Researcher: The target, a putative excisionase-family DNA binding domain protein from Deinococcus, has this sequence: MTNHMTPLDTKDLTPMTDRTTLVPQVYTPKEAETLLRLSKNTVNALLNSGQLRAVRYGRKWLIPHAAIAEFLQAETQ

The starting nanobody is: QVQLVETGGGLVQAGGSLRLSCAASGSISSLLAVGWFRQAPGKEREFVATIIVGSGVPYYADSVKGRFTISRDNGKNMVYLQMHSLKPEDTAIYYCAAIEVNRDSTNLRYKYWGQGTQVTVSS

Predicted complex (target, then binder):
């Protein structure tokens, strides 16, 4: 479970957990670094170029779970 | 430097179940994700599912959500694709594929590929 958004704790957004299917709906850049084993500079480059789809919320990036899925489907092109 | 071998393909009736296995060998500690692609005759290869090997977080194509489950053995050198509610449209050669960790690369790719295993779903 992650605590990366809103005055309401993101833990309130997660349903009763299945051990293998509980995933955050959004990720912070730091969480993406850990998940994808990428350096901070690389994650920043991906976000700024749009290669990793995300939205700005104030000064923060929010990376949807679906954007990670899209990124992991990419082939060599 | 990494070898992937798929097993578990076969013929199954529509509505049936099948489990595919992917055995990885070689420099497997460097893998970020192991996933499955499939290719039906005359069609482009398409993504099915992938799992982040370190965290176990799975990702699925929309066409298989709720029917397929990707998982990893505790030993972390086997990845499984459990397929339920199979349809004739699931008929394809299924390939295991893997992404290598590269902390400084913005160009993600499935570098390692298995030889494929045939899944045939009869109506």
């Amino acid at each position: 479970m992650t605590n990366h958004m809103t005055p309401l704790d993101t833990k309130d957004l997660t349903p009763m957990t299945d051990r293998t299917t509980l995933v955050p709906q959004v990720y912070t850049p730091k969480e993406a670094e850990t998940l994808l084993r990428l350096s901070k500079n690389t994650v920043n480059a991906l976000l700024n170029s749009g290669q990793l789809r995300a939205v700005r919320y104030g000064r923060k990036w929010l990376i949807p779970h679906a954007a990670i899925a899209e990124f992991l489907q990419a082939e060599t092109q | 430097q990494v070898q992937l071998v798929e097993t578990g393909g076969g013929l199954v009736q529509a509505g049936g179940s099948l489990r595919l296995s992917c055995a990885a060998s070689g420099s497997i500690s460097s893998l970020l994700a192991v996933g499955w692609f499939r290719q039906a005759p005359g069609k482009e290869r398409e993504f099915v599912a992938t799992i982040i090997v370190g965290s176990g977080v799975p990702y699925y194509a929309d066409s298989v959500k709720g029917r397929f489950t990707i998982s990893r053995d505790n030993g972390k050198n086997m990845v499984y694709l459990q397929m339920h509610s199979l349809k004739p449209e699931d008929t394809a050669i299924y390939y295991c594929a893997a992404i290598e960790v590269n902390r400084d690369s913005t160009n993600l790719r499935y570098k390692y590929w298995g030889q494929g295993t045939q899944v045939t779903v009869s109506s």

Where do they meet?

Modeller: Every structure and binding effect here is a computed prediction, not a measurement. Numbering is sequential along each chain, without an antibody scheme. The nanobody's CDR2 covers a hydrophobic helical patch around target Leu35 and Leu72. CDR1 lies by target Leu36 and Arg37, while CDR3 reaches the target's Ser39 loop, Leu46 and Phe71. The framework meets target Gln73 and Glu75.

Researcher: With the nanobody mutations Pro58→Ala/Arg103→Lys, does it hold the target as well as before?

Modeller: No, it is predicted to hold less well. In CDR3, Arg103 rests on target Ser39 and hydrogen-bonds through its backbone to Ser39 and Thr42. Lysine keeps the charge but no steady contact, and the pose shifts. CDR2 position 58 also loses its faint contacts, so either mutation could be responsible.

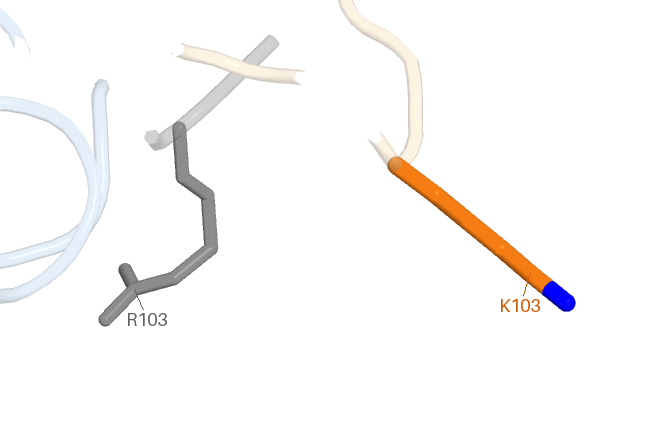
Arg103→Lys, with the old binder overlaid on the new pose and no target residue near enough to draw; close-ups show old side chains gray, new ones orange and target residues blue. Only one of the repeated predictions is pictured each time, with dashes for its possible hydrogen bonds; the text counts only contacts that most of the models share.

Researcher: Is Val57→Thr likely to strengthen binding?

Modeller: No, it probably weakens it greatly. This CDR2 valine lies against target Val23 and Leu35; threonine keeps only Leu35, and the binder shifts. The shapes are similar, so the hydroxyl seems ill-suited to these greasy neighbours.

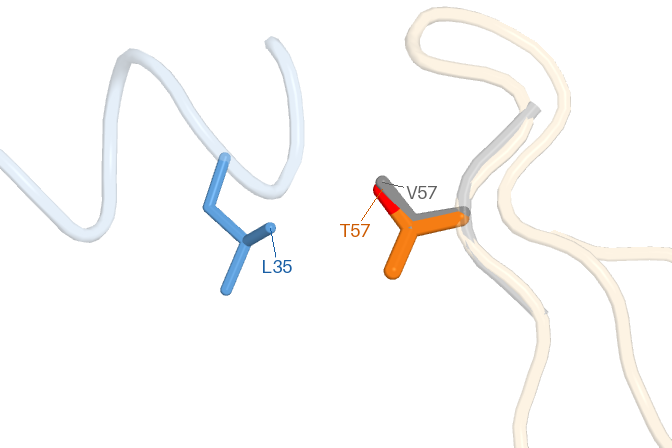
Val57→Thr beside target Leu35, with the old binder overlaid on the new pose.

Researcher: Is Ile52→Thr an upgrade over the starting design?

Modeller: No, it's a large predicted downgrade. Ile52 in CDR2 bridges target Leu35 and Leu72, and with threonine no reliable pose emerges. A smaller, polar side chain presumably covers those leucines poorly.

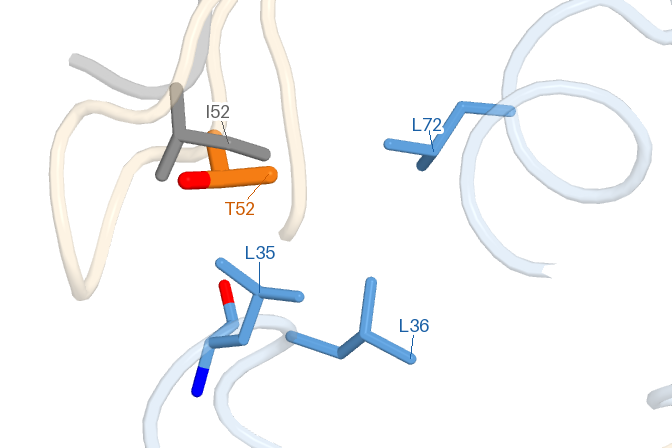
Ile52→Thr with target Leu35, Leu36 and Leu72.

Researcher: Tell me whether Ile52→Val/Val101→Tyr raises binding.

Modeller: It doesn't; predicted binding falls sharply. Valine only grazes the two target leucines. In CDR3, Tyr101 keeps valine's contact with target Arg37 and adds a hydrogen bond to its backbone. Neither mutation is isolated, but together with the threonine result, this suggests position 52 needs isoleucine's reach.

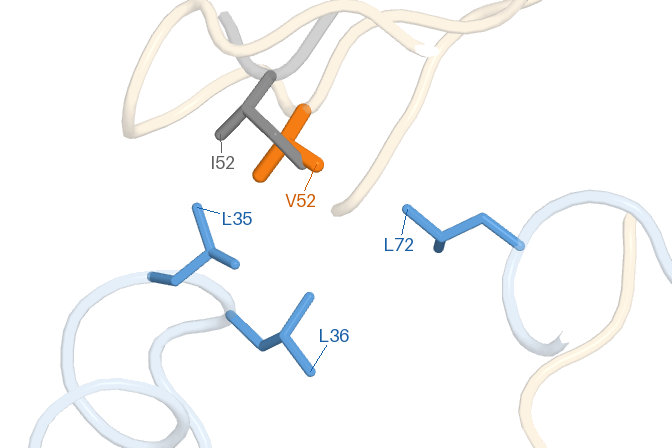
Ile52→Val with target Leu35, Leu36 and Leu72.

Researcher: Does the Leu32→Ile/Thr106→Ala variant hold on as well as before?

Modeller: No, far less well in the prediction, with no dependable pose. Leu32 in CDR1 had leaned on target Leu36 and Arg37. Thr106 in CDR3 had touched target Leu46, with a backbone hydrogen bond to Gln51. Altered branching or lost bulk could each matter.

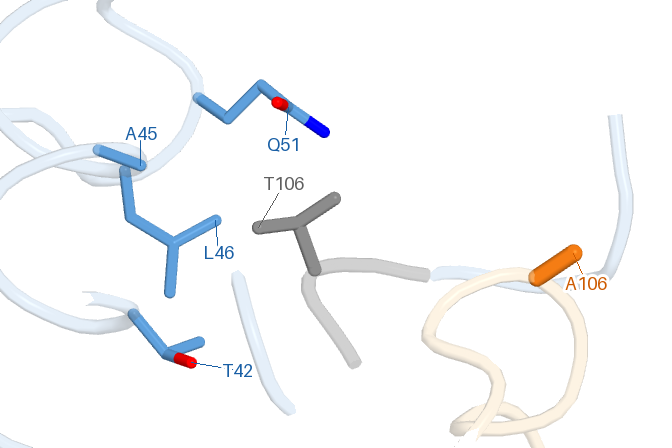
Thr106→Ala overlaid on the earlier pose, with target Thr42, Ala45, Leu46 and Gln51.

Researcher: Is Tyr110→Thr likely to tighten binding?

Modeller: No, it probably loosens it considerably. This CDR3 tyrosine hydrogen-bonds to the backbone of target Leu72. Threonine makes no lasting contact, and the pose moves. Its hydroxyl is presumably on too short a side chain to reach.

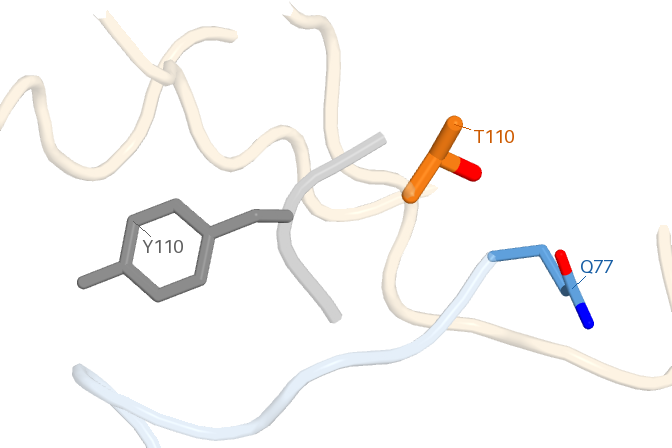
Tyr110→Thr near target Gln77, with the old binder overlaid on the new pose.

Researcher: Is Leu108→Ile an upgrade?

Modeller: Yes, it's a predicted upgrade, and it becomes the current lead. Both residues sit against target Phe71 from CDR3, so the contacts don't explain the gain. Branching nearer the backbone may suit the ring or steady the loop.

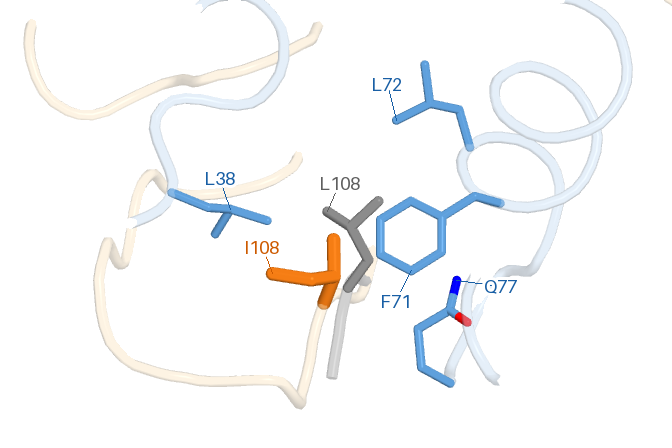
Leu108→Ile with target Leu38, Phe71, Leu72 and Gln77.

Researcher: On that lead, does Tyr59→Val/Asn102→Asp raise binding?

Modeller: It does, by prediction, and both mutations join Ile108 in the current lead. In CDR2, Tyr59 spreads over target His65, Ile68, Ala69 and Leu72, whereas valine meets Ala69 and Gln73. CDR3 position 102 only brushes target Arg37 and Leu38 either way, though aspartate might complement the arginine's charge. Binder Ser29 gains a backbone hydrogen bond to that arginine as Leu32 leaves it. Neither mutation can take sole credit.

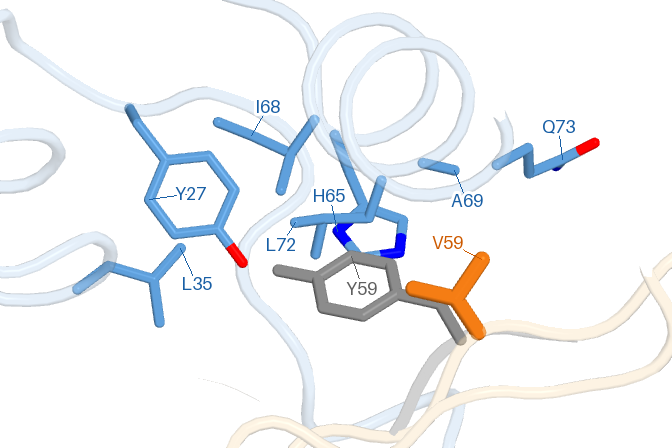
Tyr59→Val with target Tyr27, Leu35, His65, Ile68, Ala69, Leu72 and Gln73.

Researcher: Does the Tyr110→Asp variant hold on as well as the current lead?

Modeller: No, its modelled hold is much poorer, and no trustworthy pose is found. In the lead, Tyr110 bonds to the backbones of target Leu72 and Glu75 and lies along Ala74 and Glu75. Aspartate, like threonine, lacks the ring and the reach, and Glu75 may also repel it.

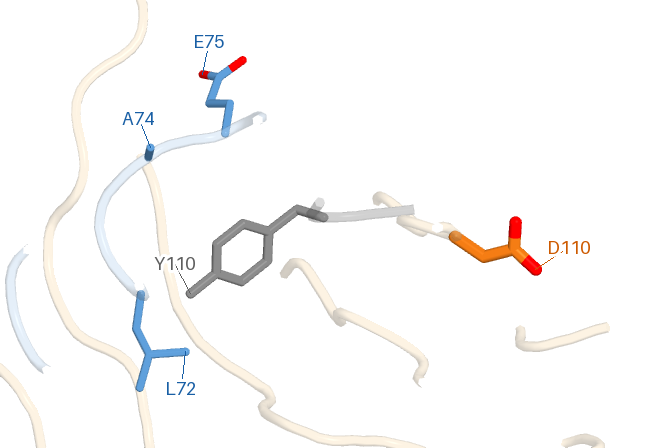
Tyr110→Asp overlaid on the earlier pose, with target Leu72, Ala74 and Glu75.

Researcher: Is Asp104→Gly likely to strengthen binding?

Modeller: No, it probably weakens it severely. Glycine loses this CDR3 aspartate's hydrogen bond to target Ser39, and neighbouring Arg103 loses its own bonds to that serine. Binder Asp102 picks up target Leu38 and Thr42, evidently without compensating. Asp104 may hold this stretch of loop in place.

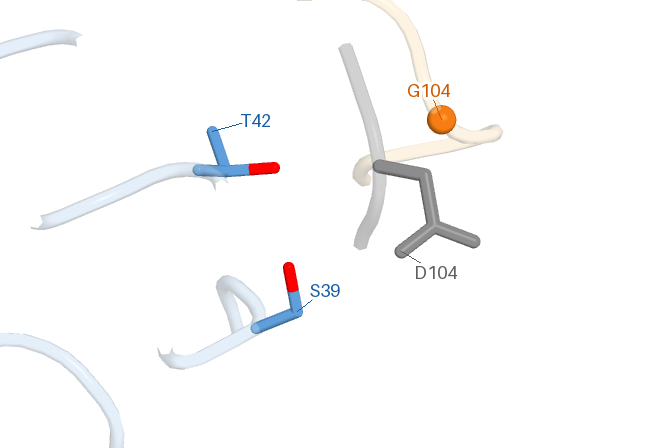
Asp104→Gly with target Ser39 and Thr42.

Researcher: Is Ser29→Gln/Ser105→Tyr an upgrade over the current lead?

Modeller: No, it's a steep predicted downgrade, with no credible pose. Ser29 in CDR1 had bonded through its backbone to target Arg37, while Ser105 in CDR3 had skimmed target Leu38 and Thr42. Either larger residue might crowd the interface.

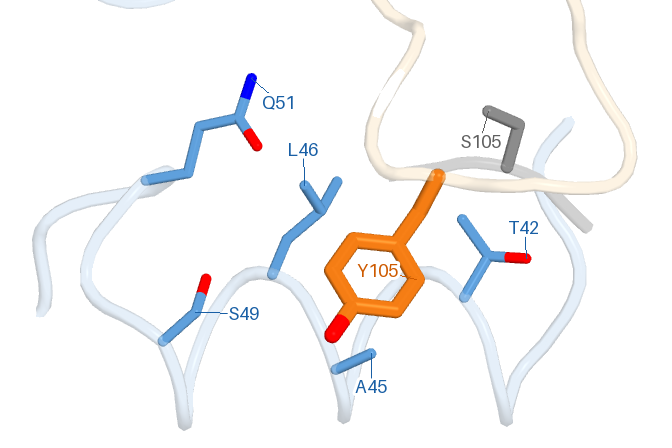
Ser105→Tyr with target Thr42, Ala45, Leu46, Ser49 and Gln51.

Researcher: Say whether Ser105→Asn/Ile108→Phe raises binding.

Modeller: It doesn't; computed binding drops heavily. Phe108 keeps target Phe71 and adds Thr42 and Leu46, but loses Ile108's backbone pairing with target Gln77. Asn105 has no stable contact, and binder Tyr110 stops resting against target Glu75. The ring may displace the loop, although asparagine could contribute.

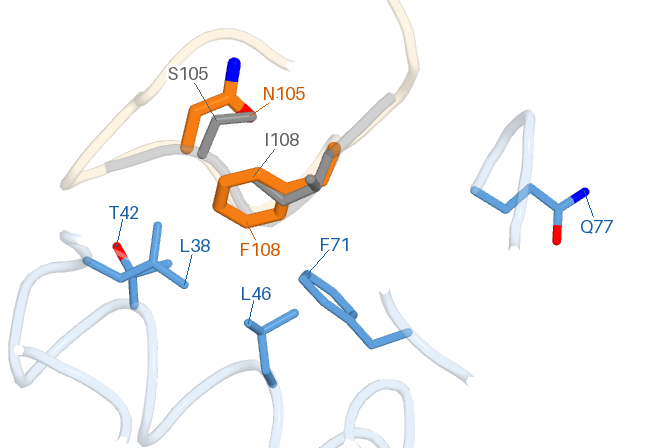
Ser105→Asn/Ile108→Phe with target Leu38, Thr42, Leu46, Phe71 and Gln77.

Researcher: Does the Leu32→Trp/Val59→Phe variant grip as well as the lead?

Modeller: No, its predicted grip is far weaker. Trp32 extends from target Leu36 to Leu38 and Leu72, and bonds to the Leu36 backbone. Phe59 covers much the same patch tyrosine did. Yet binder Ile52 loses target Leu35, and binder Ser29 and Val101 lose target Arg37. The added bulk may trade useful contacts for poorer ones.

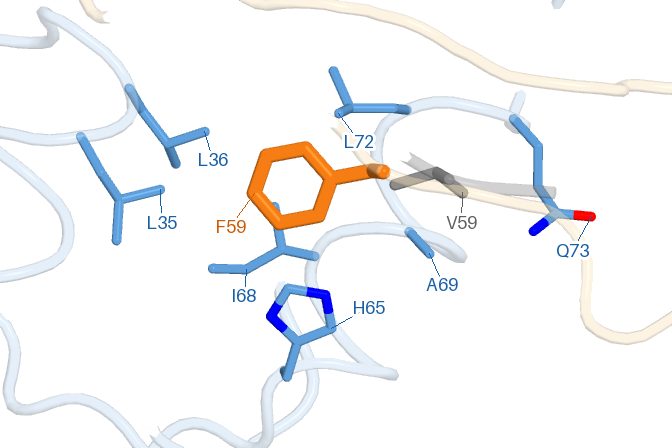
Val59→Phe with target Leu35, Leu36, His65, Ile68, Ala69, Leu72 and Gln73.

Researcher: Is Ile108→Thr/Tyr110→Leu likely to improve binding?

Modeller: No, it probably harms it badly, and the pose becomes uncertain. Threonine offers target Phe71 less hydrophobic surface, and leucine has no hydroxyl for the target's Leu72 backbone. That fits the other replacements of Tyr110, though the two effects can't be separated.

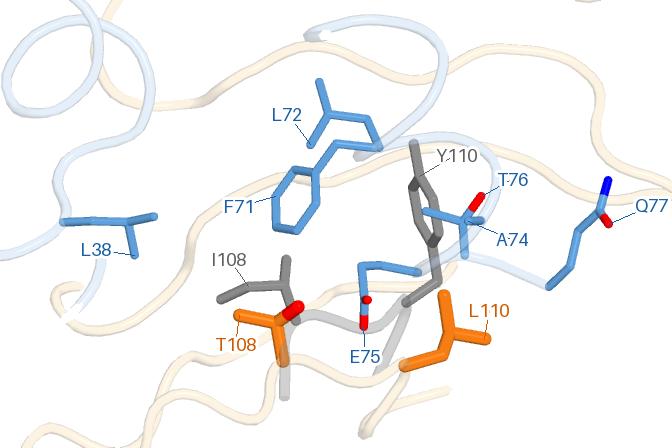
Ile108→Thr/Tyr110→Leu with target Leu38, Phe71, Leu72, Ala74, Glu75, Thr76 and Gln77.

Researcher: Is Asp102→Met an upgrade over the current lead?

Modeller: No, it's a predicted downgrade. Aspartate lightly touches target Arg37 and Leu38; methionine grazes only Leu38. Such faint contacts explain little, but a polar, perhaps negative, residue may be preferable near the arginine.

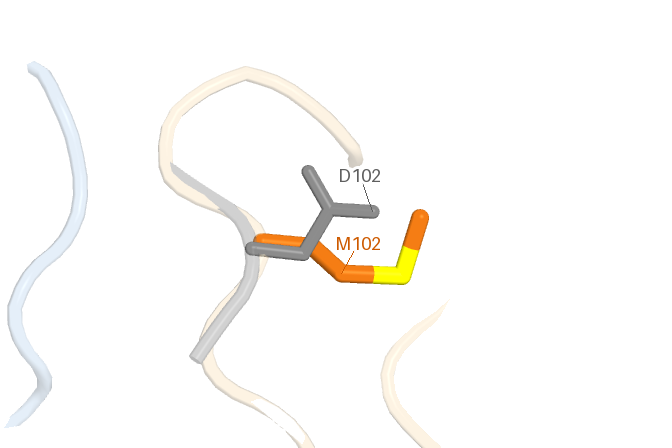
Asp102→Met, with no target residue close enough to draw.

Researcher: Does Arg103→Lys/Ser105→Gly raise binding?

Modeller: It doesn't; it lowers predicted binding substantially. Both new residues merely brush target Thr42, position 103's hydrogen bonds to target Ser39 and Thr42 disappear, and the pose shifts. Both lysine variants lose these bonds, suggesting arginine helps position the backbone, but each carries a second mutation.

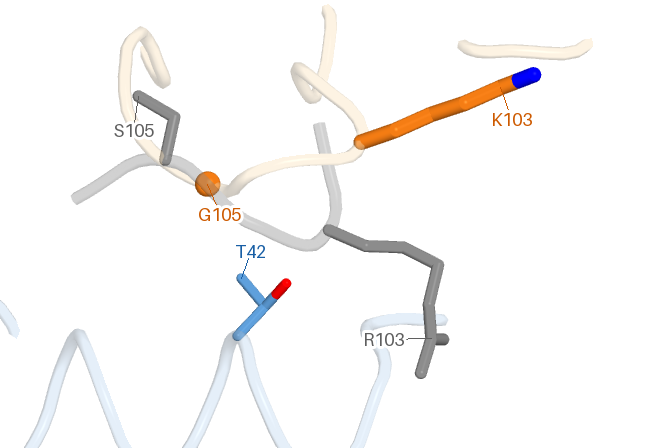
Arg103→Lys/Ser105→Gly near target Thr42, with the old binder overlaid on the new pose.

Researcher: Which design is best overall?

Modeller: The one carrying Tyr59→Val/Asn102→Asp/Leu108→Ile. It is predicted to bind better than the start, with moderate confidence in its interface. Its sequence is: QVQLVETGGGLVQAGGSLRLSCAASGSISSLLAVGWFRQAPGKEREFVATIIVGSGVPVYADSVKGRFTISRDNGKNMVYLQMHSLKPEDTAIYYCAAIEVDRDSTNIRYKYWGQGTQVTVSS

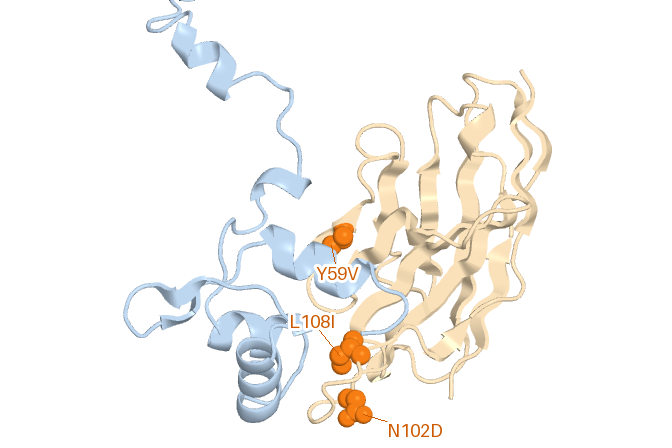
The final complex, with the target pale blue, the binder pale orange and side chains that differ from the start as orange spheres.

Researcher: What does this target want from a binder?

Modeller: The predictions favor closely fitted aliphatic side chains on its hydrophobic patches: binder Ile52 across target Leu35 and Leu72, valine at 57, and Ile108 against target Phe71. They favor binder Asp104, and probably Arg103, at the target's Ser39 loop, and Tyr110 reaching the target's Leu72 backbone beside Glu75. Val59 and Asp102 are favored as a pair.

They disfavor threonine at 52 or 57, shorter side chains at 110, glycine at 104 and methionine at 102. Variants adding aromatic bulk at 32, 59, 101, 105 or 108 also fare poorly, though always with a second mutation. Extra contacts seem to count for less than preserving the existing packing and hydrogen bonds.